Mutations in an antibody Fv designed against the chaperone NapD

A proline in a loop just beyond a helix marks the site examined on chaperone NapD from Denitratisoma, with methionines and glutamates nearby. All structures and outcomes were computed rather than measured, each effect coming from a comparison of predicted interfaces.

Target sequence: MDLVNRSAAFPVIPERQTVNLLSAILLAHPSGLESLRTALMALPGVEVHAASPQGKLIITLETTDDAETMSMFEAIGKMDEVLSATMVYHQTESDPDKEFSYETDAA

Starting Fv: VH: QVQLVQSGAEVKKPGASVKVSCKASGYTFTQSVLHWVRQAPGQGLEWMGWIAPKIDLTNFAQIFQGRVTLTRDTSISTAYMDLNRLKSDDTAVYYCARDYGTNDGGGYRLTEVWGAGTTVTVSS VL: DIQMTQSPSSLSASVGDRVTITCQASQDIGSKLNWYQQQPGKAPKLLIYDATSLQTGVPSRFSGSGSGTDFTFTISSLQPEDIGTYYCQQHYRGFTFGGGTKLEIK

Here is the predicted structure of the unmutated complex.
Amino acid sequence: MDLVNRSAAFPVIPERQTVNLLSAILLAHPSGLESLRTALMALPGVEVHAASPQGKLIITLETTDDAETMSMFEAIGKMDEVLSATMVYHQTESDPDKEFSYETDAA
Amino acid sequence: QVQLVQSGAEVKKPGASVKVSCKASGYTFTQSVLHWVRQAPGQGLEWMGWIAPKIDLTNFAQIFQGRVTLTRDTSISTAYMDLNRLKSDDTAVYYCARDYGTNDGGGYRLTEVWGAGTTVTVSS
Amino acid sequence: DIQMTQSPSSLSASVGDRVTITCQASQDIGSKLNWYQQQPGKAPKLLIYDATSLQTGVPSRFSGSGSGTDFTFTISSLQPEDIGTYYCQQHYRGFTFGGGTKLEIK
Repeated sequence: MDLVNRSAAFPVIPERQTVNLLSAILLAHPSGLESLRTALMALPGVEVHAASPQGKLIITLETTDDAETMSMFEAIGKMDEVLSATMVYHQTESDPDKEFSYETDAA
Repeated sequence: QVQLVQSGAEVKKPGASVKVSCKASGYTFTQSVLHWVRQAPGQGLEWMGWIAPKIDLTNFAQIFQGRVTLTRDTSISTAYMDLNRLKSDDTAVYYCARDYGTNDGGGYRLTEVWGAGTTVTVSS
Repeated sequence: DIQMTQSPSSLSASVGDRVTITCQASQDIGSKLNWYQQQPGKAPKLLIYDATSLQTGVPSRFSGSGSGTDFTFTISSLQPEDIGTYYCQQHYRGFTFGGGTKLEIK
């Protein structure tokens, strides 16, 4: 009978339906940019949204598990082509209909 | 001519471990994710996990966490699947398959390039 | 994990029949669904990717439709060589195969 719980105090992040989204900026050697883009685009859940000739990339990582998202971010940051990796945004949602941005709440 | 060539059949006792190899050719090994999928006799396909060879990043189905290890040797374009603490219900054909991901709004898909499978039999 | 419920588990049909197989996802997966054929003793073969797209070299009698949670695979006119087991597989989050549909010729 507790199949439906209407309390706002319930955990926001049920593991089975969690949407896990991480946005990051990568700085890479310009000479390794194409190799890096190719490798990133092959990874499940990774999208490259922008890349400059100077080696700045904007990416997102989306998985079903927060630990897997962080592990992927750390592995990407250790790639030889990557000079630095900066997490810009990390959002975990229990309802996939929610907006992408965690920071849209007037802060 | 993309090919995935798997190692030969294995017979194991319960409690042992098995290591299956998958040698890739016809493409740049480090540019594609490889999946491992198994099929018990008379049963359906069961996804086990994937490996991204360039960065040695792995992901596993929850039921295999702690029992499966995926590795690779990029110098010989070969991926490996190790399954430990074997049980009789691990008897299956084990396949590797190349994932040809795209950046154009697609996702992963298991491609038409699969290994021929490796039969692992676990019996006492 | 996203569960995939495939129906029917088996079916028998005659050459020339229209065959329909369905898959239902436990949550919205958009169009991130593939269909495979597996003949006895062989590796699976990709037929349809991303719900509706026909893989190169696959006969046009095969088609897929649907999005969200409900997906349909169709053989417009069954041929003797179409015998085998058919699987759907989602790739939206993680990877999950349906239980399979064994197709036999009457």

Numbering is sequential along each chain. Binder residues are labelled heavy-chain or light-chain, and their contact partners belong to the target. Initially, heavy-chain CDR-H2 covered P44 and its hydrophobic neighbours, while light-chain R93 paired with E62. Each variant was built on, and compared with, the best design so far, the incumbent.

1. With heavy-chain V33N/G101R (CDR-H1 and CDR-H3), predicted affinity was lost. Both positions had only grazed the target. Heavy-chain N33 hydrogen-bonded to the A42 backbone, and heavy-chain R101 to the M41 and V46 backbones while pairing with E47. The pose shifted, and the added bonds did not explain the decline.

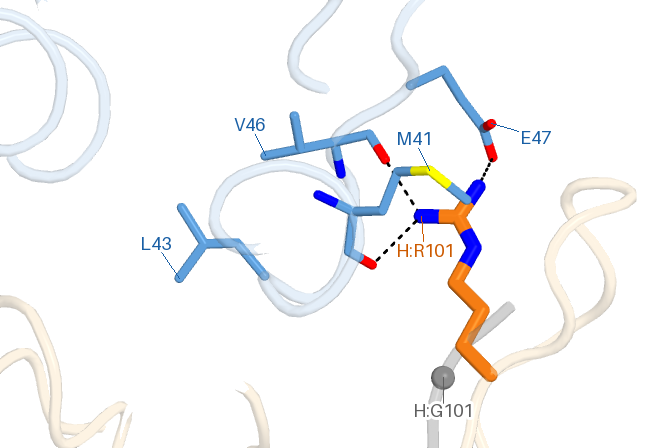
Heavy-chain G101R near target M41, V46 and E47, with the old side chain gray, the new one orange and target residues blue. Only one of the repeated predictions is pictured each time, with dashes for its possible hydrogen bonds; the text follows the consensus of the predictions, so the two can differ.

2. Heavy-chain K54N/N103A (CDR-H2 and CDR-H3) was predicted to leave the Fv a far poorer binder. Heavy-chain K54 had lain against A39 and M79 and formed a salt bridge with E81, which a short, neutral asparagine cannot reproduce. Heavy-chain N103 had rested on M41. The variant could not be placed reliably, so the cause remained uncertain.

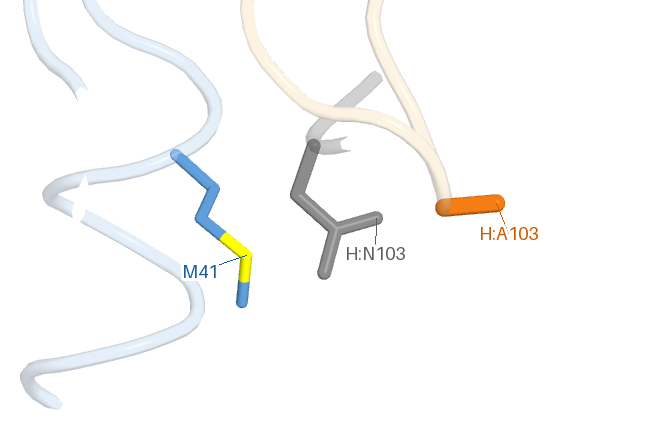
Heavy-chain N103A beside target M41, with the variant laid onto the earlier pose.

3. When light-chain Y92R/G94R was introduced in CDR-L3, the computed verdict was improvement. The tyrosine had only brushed E62, and the glycine had no lasting partner. In a shifted pose, light-chain R92 formed a salt bridge with E62 and light-chain R94 another with E68, suggesting that positive charge suited this acidic patch. The variant became the incumbent.

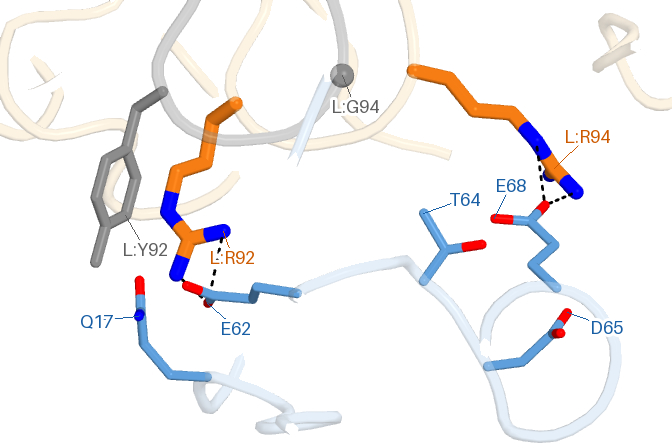
Light-chain Y92R/G94R with target E62, T64 and E68.

4. For heavy-chain A52V/I55W, both in CDR-H2, modelled affinity was much lower. Heavy-chain A52 had been at the margin of L43, and heavy-chain I55 had sat against L43 and M79. No dependable complex emerged. A branched valine and a bulky indole may have crowded this surface.

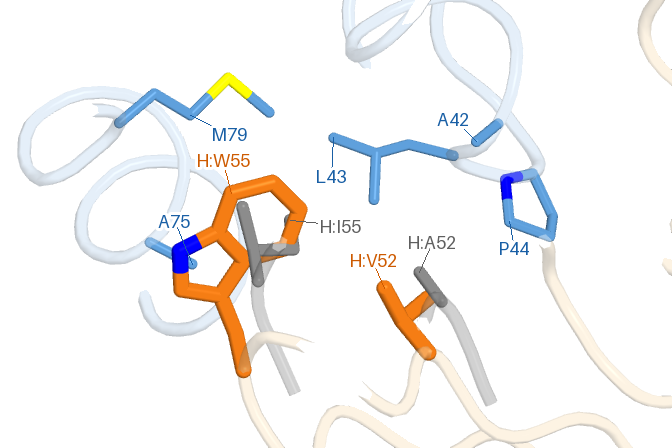
Heavy-chain A52V/I55W near target A42, L43, A75 and M79.

5. As a result of heavy-chain I55E/T102L, much of the predicted affinity was lost. The CDR-H3 threonine had scarcely reached M41, whereas the isoleucine had covered L43 and M79. Placement was again uncertain, but a carboxylate would be expected to suit those nonpolar side chains poorly.

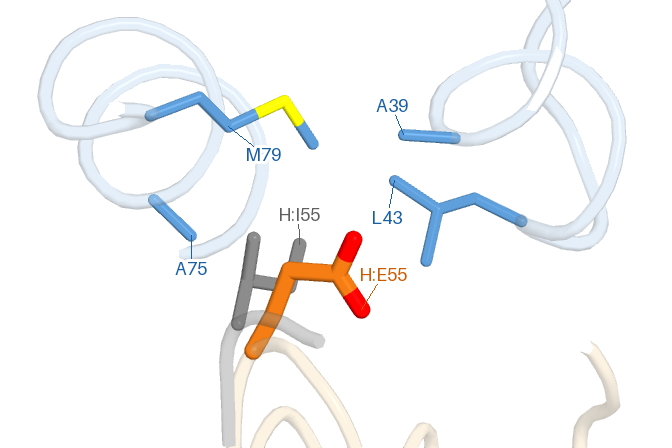
Heavy-chain I55E near target L43, A75 and M79.

6. Heavy-chain N59K (CDR-H2) with light-chain R93N (CDR-L3) was predicted to give a poorer binder. The lysine touched E68 but lacked the asparagine's hydrogen bond, and formed no salt bridge despite its charge. Light-chain N93 lay against T64, as the arginine had in the incumbent. The missing hydrogen bond was a plausible cause.

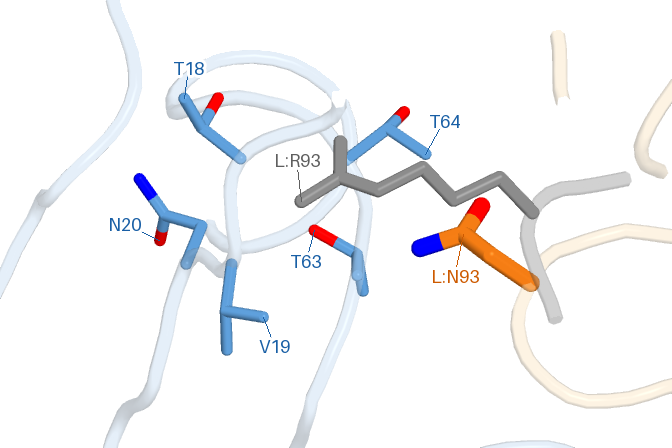
Light-chain R93N near target V19, T63 and T64.

7. With heavy-chain L57K/N103D, the computed verdict was impairment. In CDR-H2, heavy-chain K57 exchanged the leucine's contact with M72 for contacts with S71 and A75, including a hydrogen bond to S71. In the incumbent, heavy-chain N103 had hydrogen-bonded to the backbones of M41, L43 and V46; aspartate, whose side chain cannot donate such bonds, only skimmed R37 and M41. The pose moved, and new hydrogen bonds elsewhere apparently did not compensate for these losses and the broken bridge from light-chain R94 to E68.

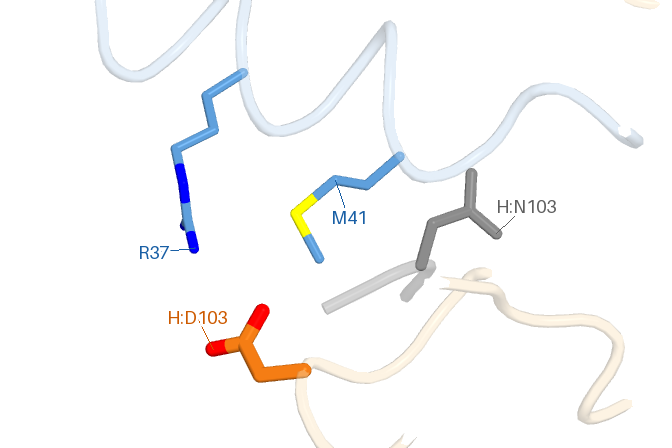
Heavy-chain N103D near target R37 and M41, with the old binder laid onto the new pose.

8. For heavy-chain R109K (CDR-H3) with light-chain R93W, modelled affinity was similar to the incumbent's. Neither residue at heavy-chain 109 held a persistent contact. Light-chain W93 extended from T64 across Q17, V19, E62 and T63, and light-chain Q27 gained a hydrogen bond to the Q17 backbone. The broader coverage brought no net benefit, and the incumbent was retained.

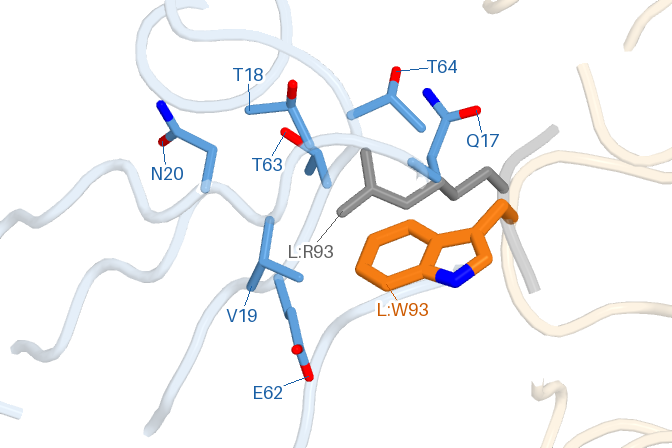
Light-chain R93W with target Q17, V19, E62, T63 and T64.

9. Following heavy-chain N59M with light-chain R93E, predicted affinity fell. Methionine touched E68 without hydrogen-bonding to it, repeating the loss in variant 6. Light-chain E93 still met T64, but brought negative charge to an acidic region. Either change could have been responsible.

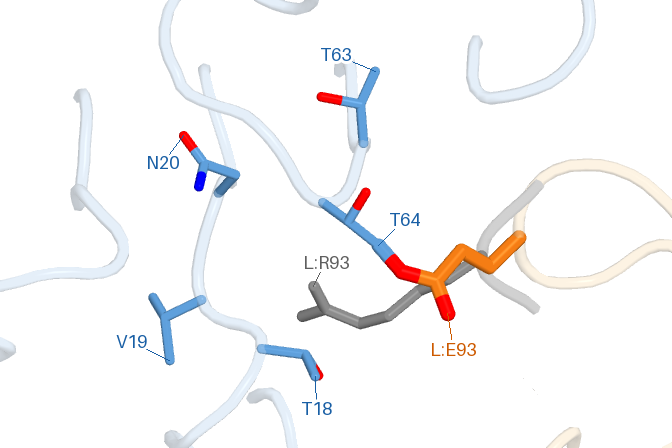
Light-chain R93E near target V19, T63 and T64.

10. Heavy-chain K54R/G101S was predicted to leave binding about unchanged. Heavy-chain R54 kept the A39 contact and the E81 salt bridge, though it left M79, and the small serine remained peripheral to M41. The pose shifted, and light-chain R93 paired with E62. Conserving the charge probably made the exchange tolerable, but the variant was not adopted.

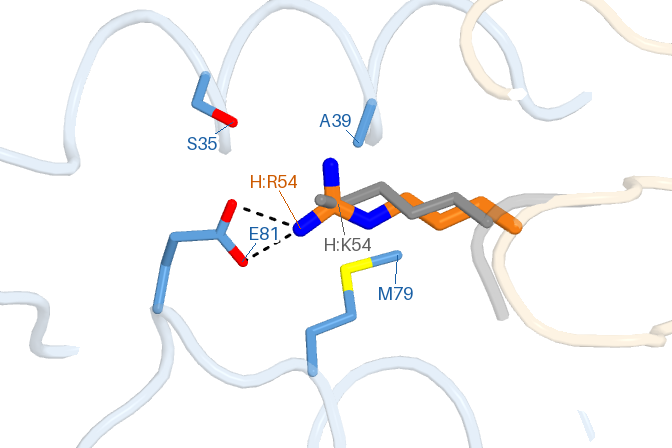
Heavy-chain K54R with target A39, M79 and E81.

11. When heavy-chain N103F and light-chain R94S were introduced, the computed verdict was impairment. Phenylalanine lay on T38 and M41 but made none of the asparagine's backbone hydrogen bonds. Serine gave up the E68 salt bridge and only brushed T64. A bridge from light-chain R93 to E62 apparently did not offset these polar losses.

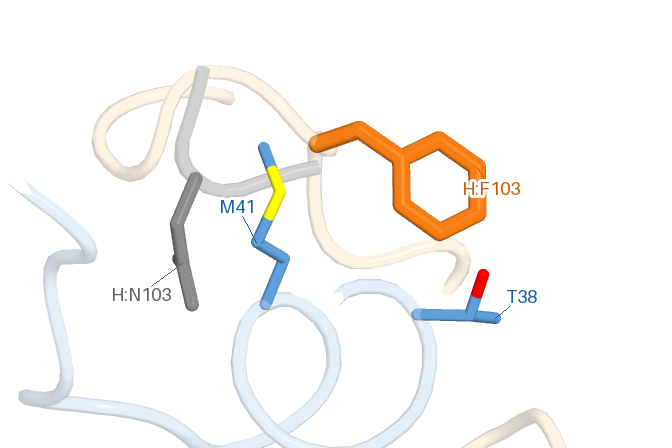
Heavy-chain N103F near target T38 and M41, with the old binder laid onto the new pose.

12. For heavy-chain Q31D (CDR-H1) with light-chain G30S (CDR-L1), modelled affinity was higher. Aspartate rested on T38 as glutamine had, and light-chain position 30 still had no regular partner. Light-chain R93 paired with E62, but it had also done so in variants 10 and 11, so the contacts left the gain largely unexplained. Both mutations were carried forward.

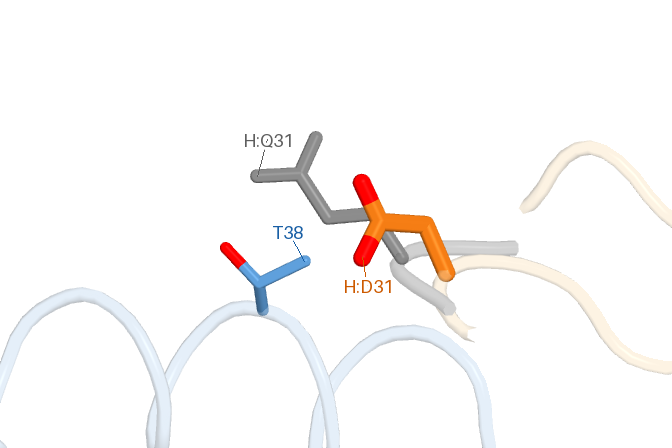
Heavy-chain Q31D beside target T38.

13. As a result of heavy-chain A52M with light-chain R93L, predicted affinity was gained. Where alanine had hardly reached L43, the flexible methionine covered A39, A42 and L43, and heavy-chain W50 also engaged L43. Light-chain L93 traded the E62 salt bridge, a T18 backbone hydrogen bond and the T64 contact for packing against Q17, V19, E62 and T63. Light-chain D1 and Q27 gained hydrogen bonds to Q17. Closer nonpolar packing at either position could explain the result, and this variant became the incumbent.

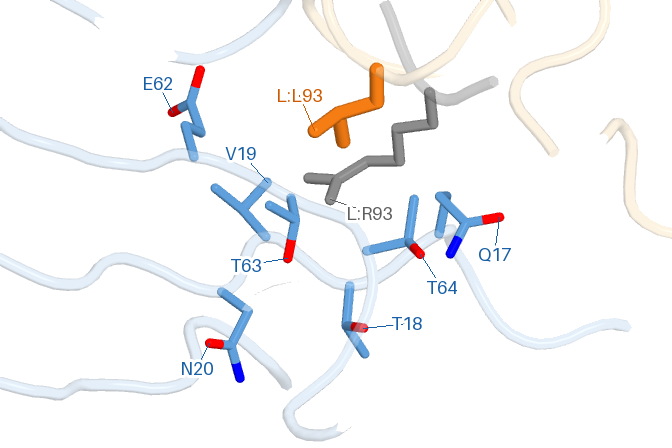
Light-chain R93L with target Q17, V19, E62 and T63.

14. Heavy-chain K54A/G101M was predicted to make the Fv a far poorer binder. Alanine lost the lysine's hold on A39, M79 and E81, while methionine turned a marginal contact with M41 into a firm one. As the pose shifted, heavy-chain D31, W50 and M52 left T38, L43 and A39, respectively. Together with variants 2 and 10, this suggested that heavy-chain position 54 needed a long cation.

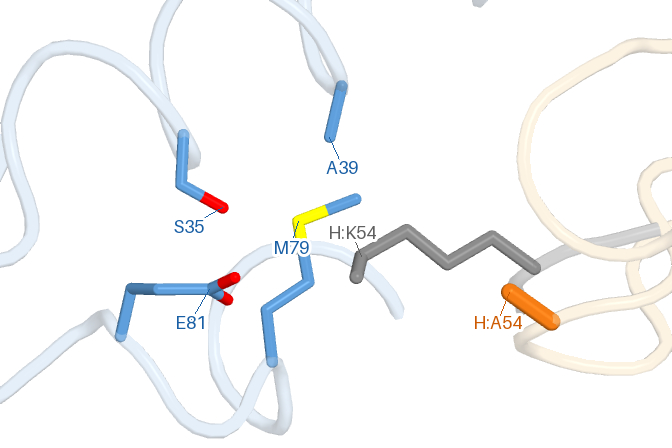
Heavy-chain K54A near target A39, M79 and E81.

15. With heavy-chain W50R/D104E (CDR-H2 and CDR-H3), the computed verdict was severe impairment. The tryptophan had spanned L43, P44 and M72, whereas arginine kept only P44. Heavy-chain E104 lost the aspartate's faint contact with M41. In the altered pose, heavy-chain M52 moved from A39 to P44 and M72, and the light-chain hydrogen bonds to Q17 disappeared. A charged side chain was probably a poor substitute for the broad indole.

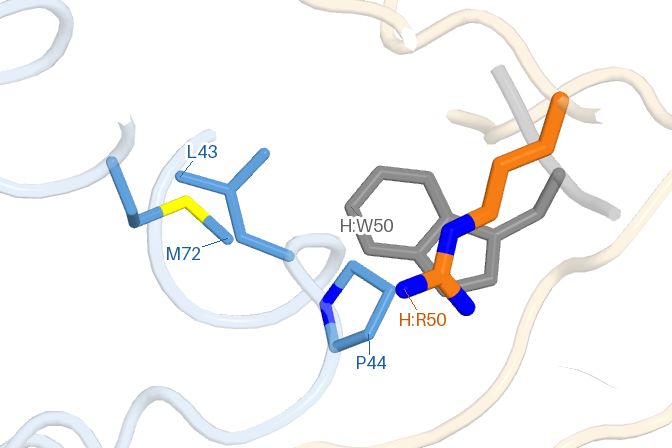
Heavy-chain W50R with target L43, P44 and M72.

16. For heavy-chain L57G/G101T, modelled affinity was much lower. Glycine left no side chain to meet M72, while threonine added a hydrogen bond to the M41 backbone. The pose changed, and heavy-chain I55 reached A75. Lost hydrophobic cover, added bulk at heavy-chain 101, or both may have been responsible.

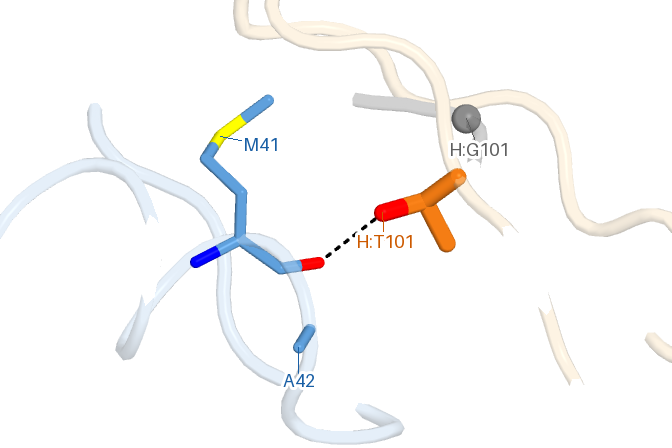
Heavy-chain G101T near target M41 and A42.

17. After heavy-chain I55W/N103I, much of the predicted affinity was lost. Tryptophan kept L43 and M79 and added A39. Heavy-chain N103, by then only loosely associated with M41 and V46 to V48, gave way to an isoleucine that grazed M41 alone. The pose shifted, separating heavy-chain K54 from M79 and heavy-chain R109 from A42 and P44. As in variant 4, the indole may have been too large.

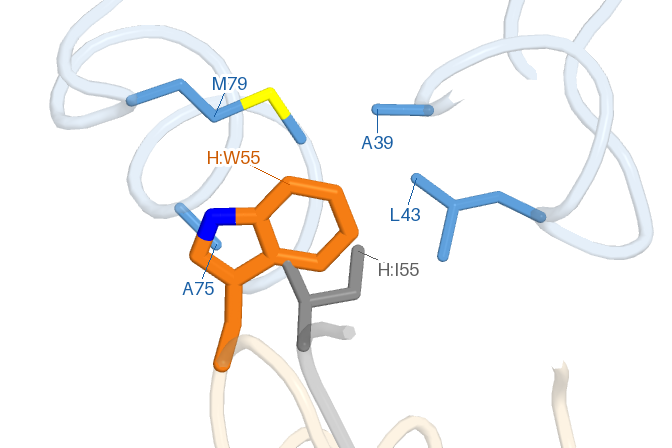
Heavy-chain I55W with target A39, L43, A75 and M79.

Variant 13 was the best design overall, with a confidently modelled interface and far better predicted binding than the start. It carried heavy-chain Q31D/A52M and light-chain G30S/Y92R/R93L/G94R.

Final Fv: VH: QVQLVQSGAEVKKPGASVKVSCKASGYTFTDSVLHWVRQAPGQGLEWMGWIMPKIDLTNFAQIFQGRVTLTRDTSISTAYMDLNRLKSDDTAVYYCARDYGTNDGGGYRLTEVWGAGTTVTVSS VL: DIQMTQSPSSLSASVGDRVTITCQASQDISSKLNWYQQQPGKAPKLLIYDATSLQTGVPSRFSGSGSGTDFTFTISSLQPEDIGTYYCQQHRLRFTFGGGTKLEIK

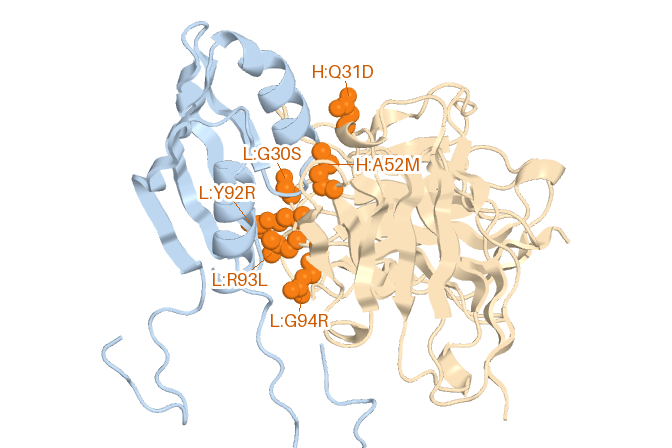
The final complex, with the target pale blue, the binder pale orange and side chains differing from the start shown as orange spheres.

Because mutations were tested in pairs, individual preferences remained inferences. The predictions favored nonpolar cover of target A39, A42, L43, P44, M72 and M79, supplied by tryptophan at heavy-chain 50, methionine at 52, isoleucine at 55 and leucine at 57. Around this patch, they favored partners for the target's glutamates: lysine or arginine at heavy-chain 54 for E81, arginines at light-chain 92 and 94 for E62 and E68, and a hydrogen-bonding asparagine at heavy-chain 59 for E68. Leucine at light-chain 93 suited the surface around target Q17 and V19.

The predictions disfavored charge at heavy-chain 50, 55 or 57, tryptophan at 55, shortening at 54 or 57, anything larger than serine at 101, and every replacement tried at 59 and 103. Added contacts tended not to help when the pose shifted and existing ones were lost.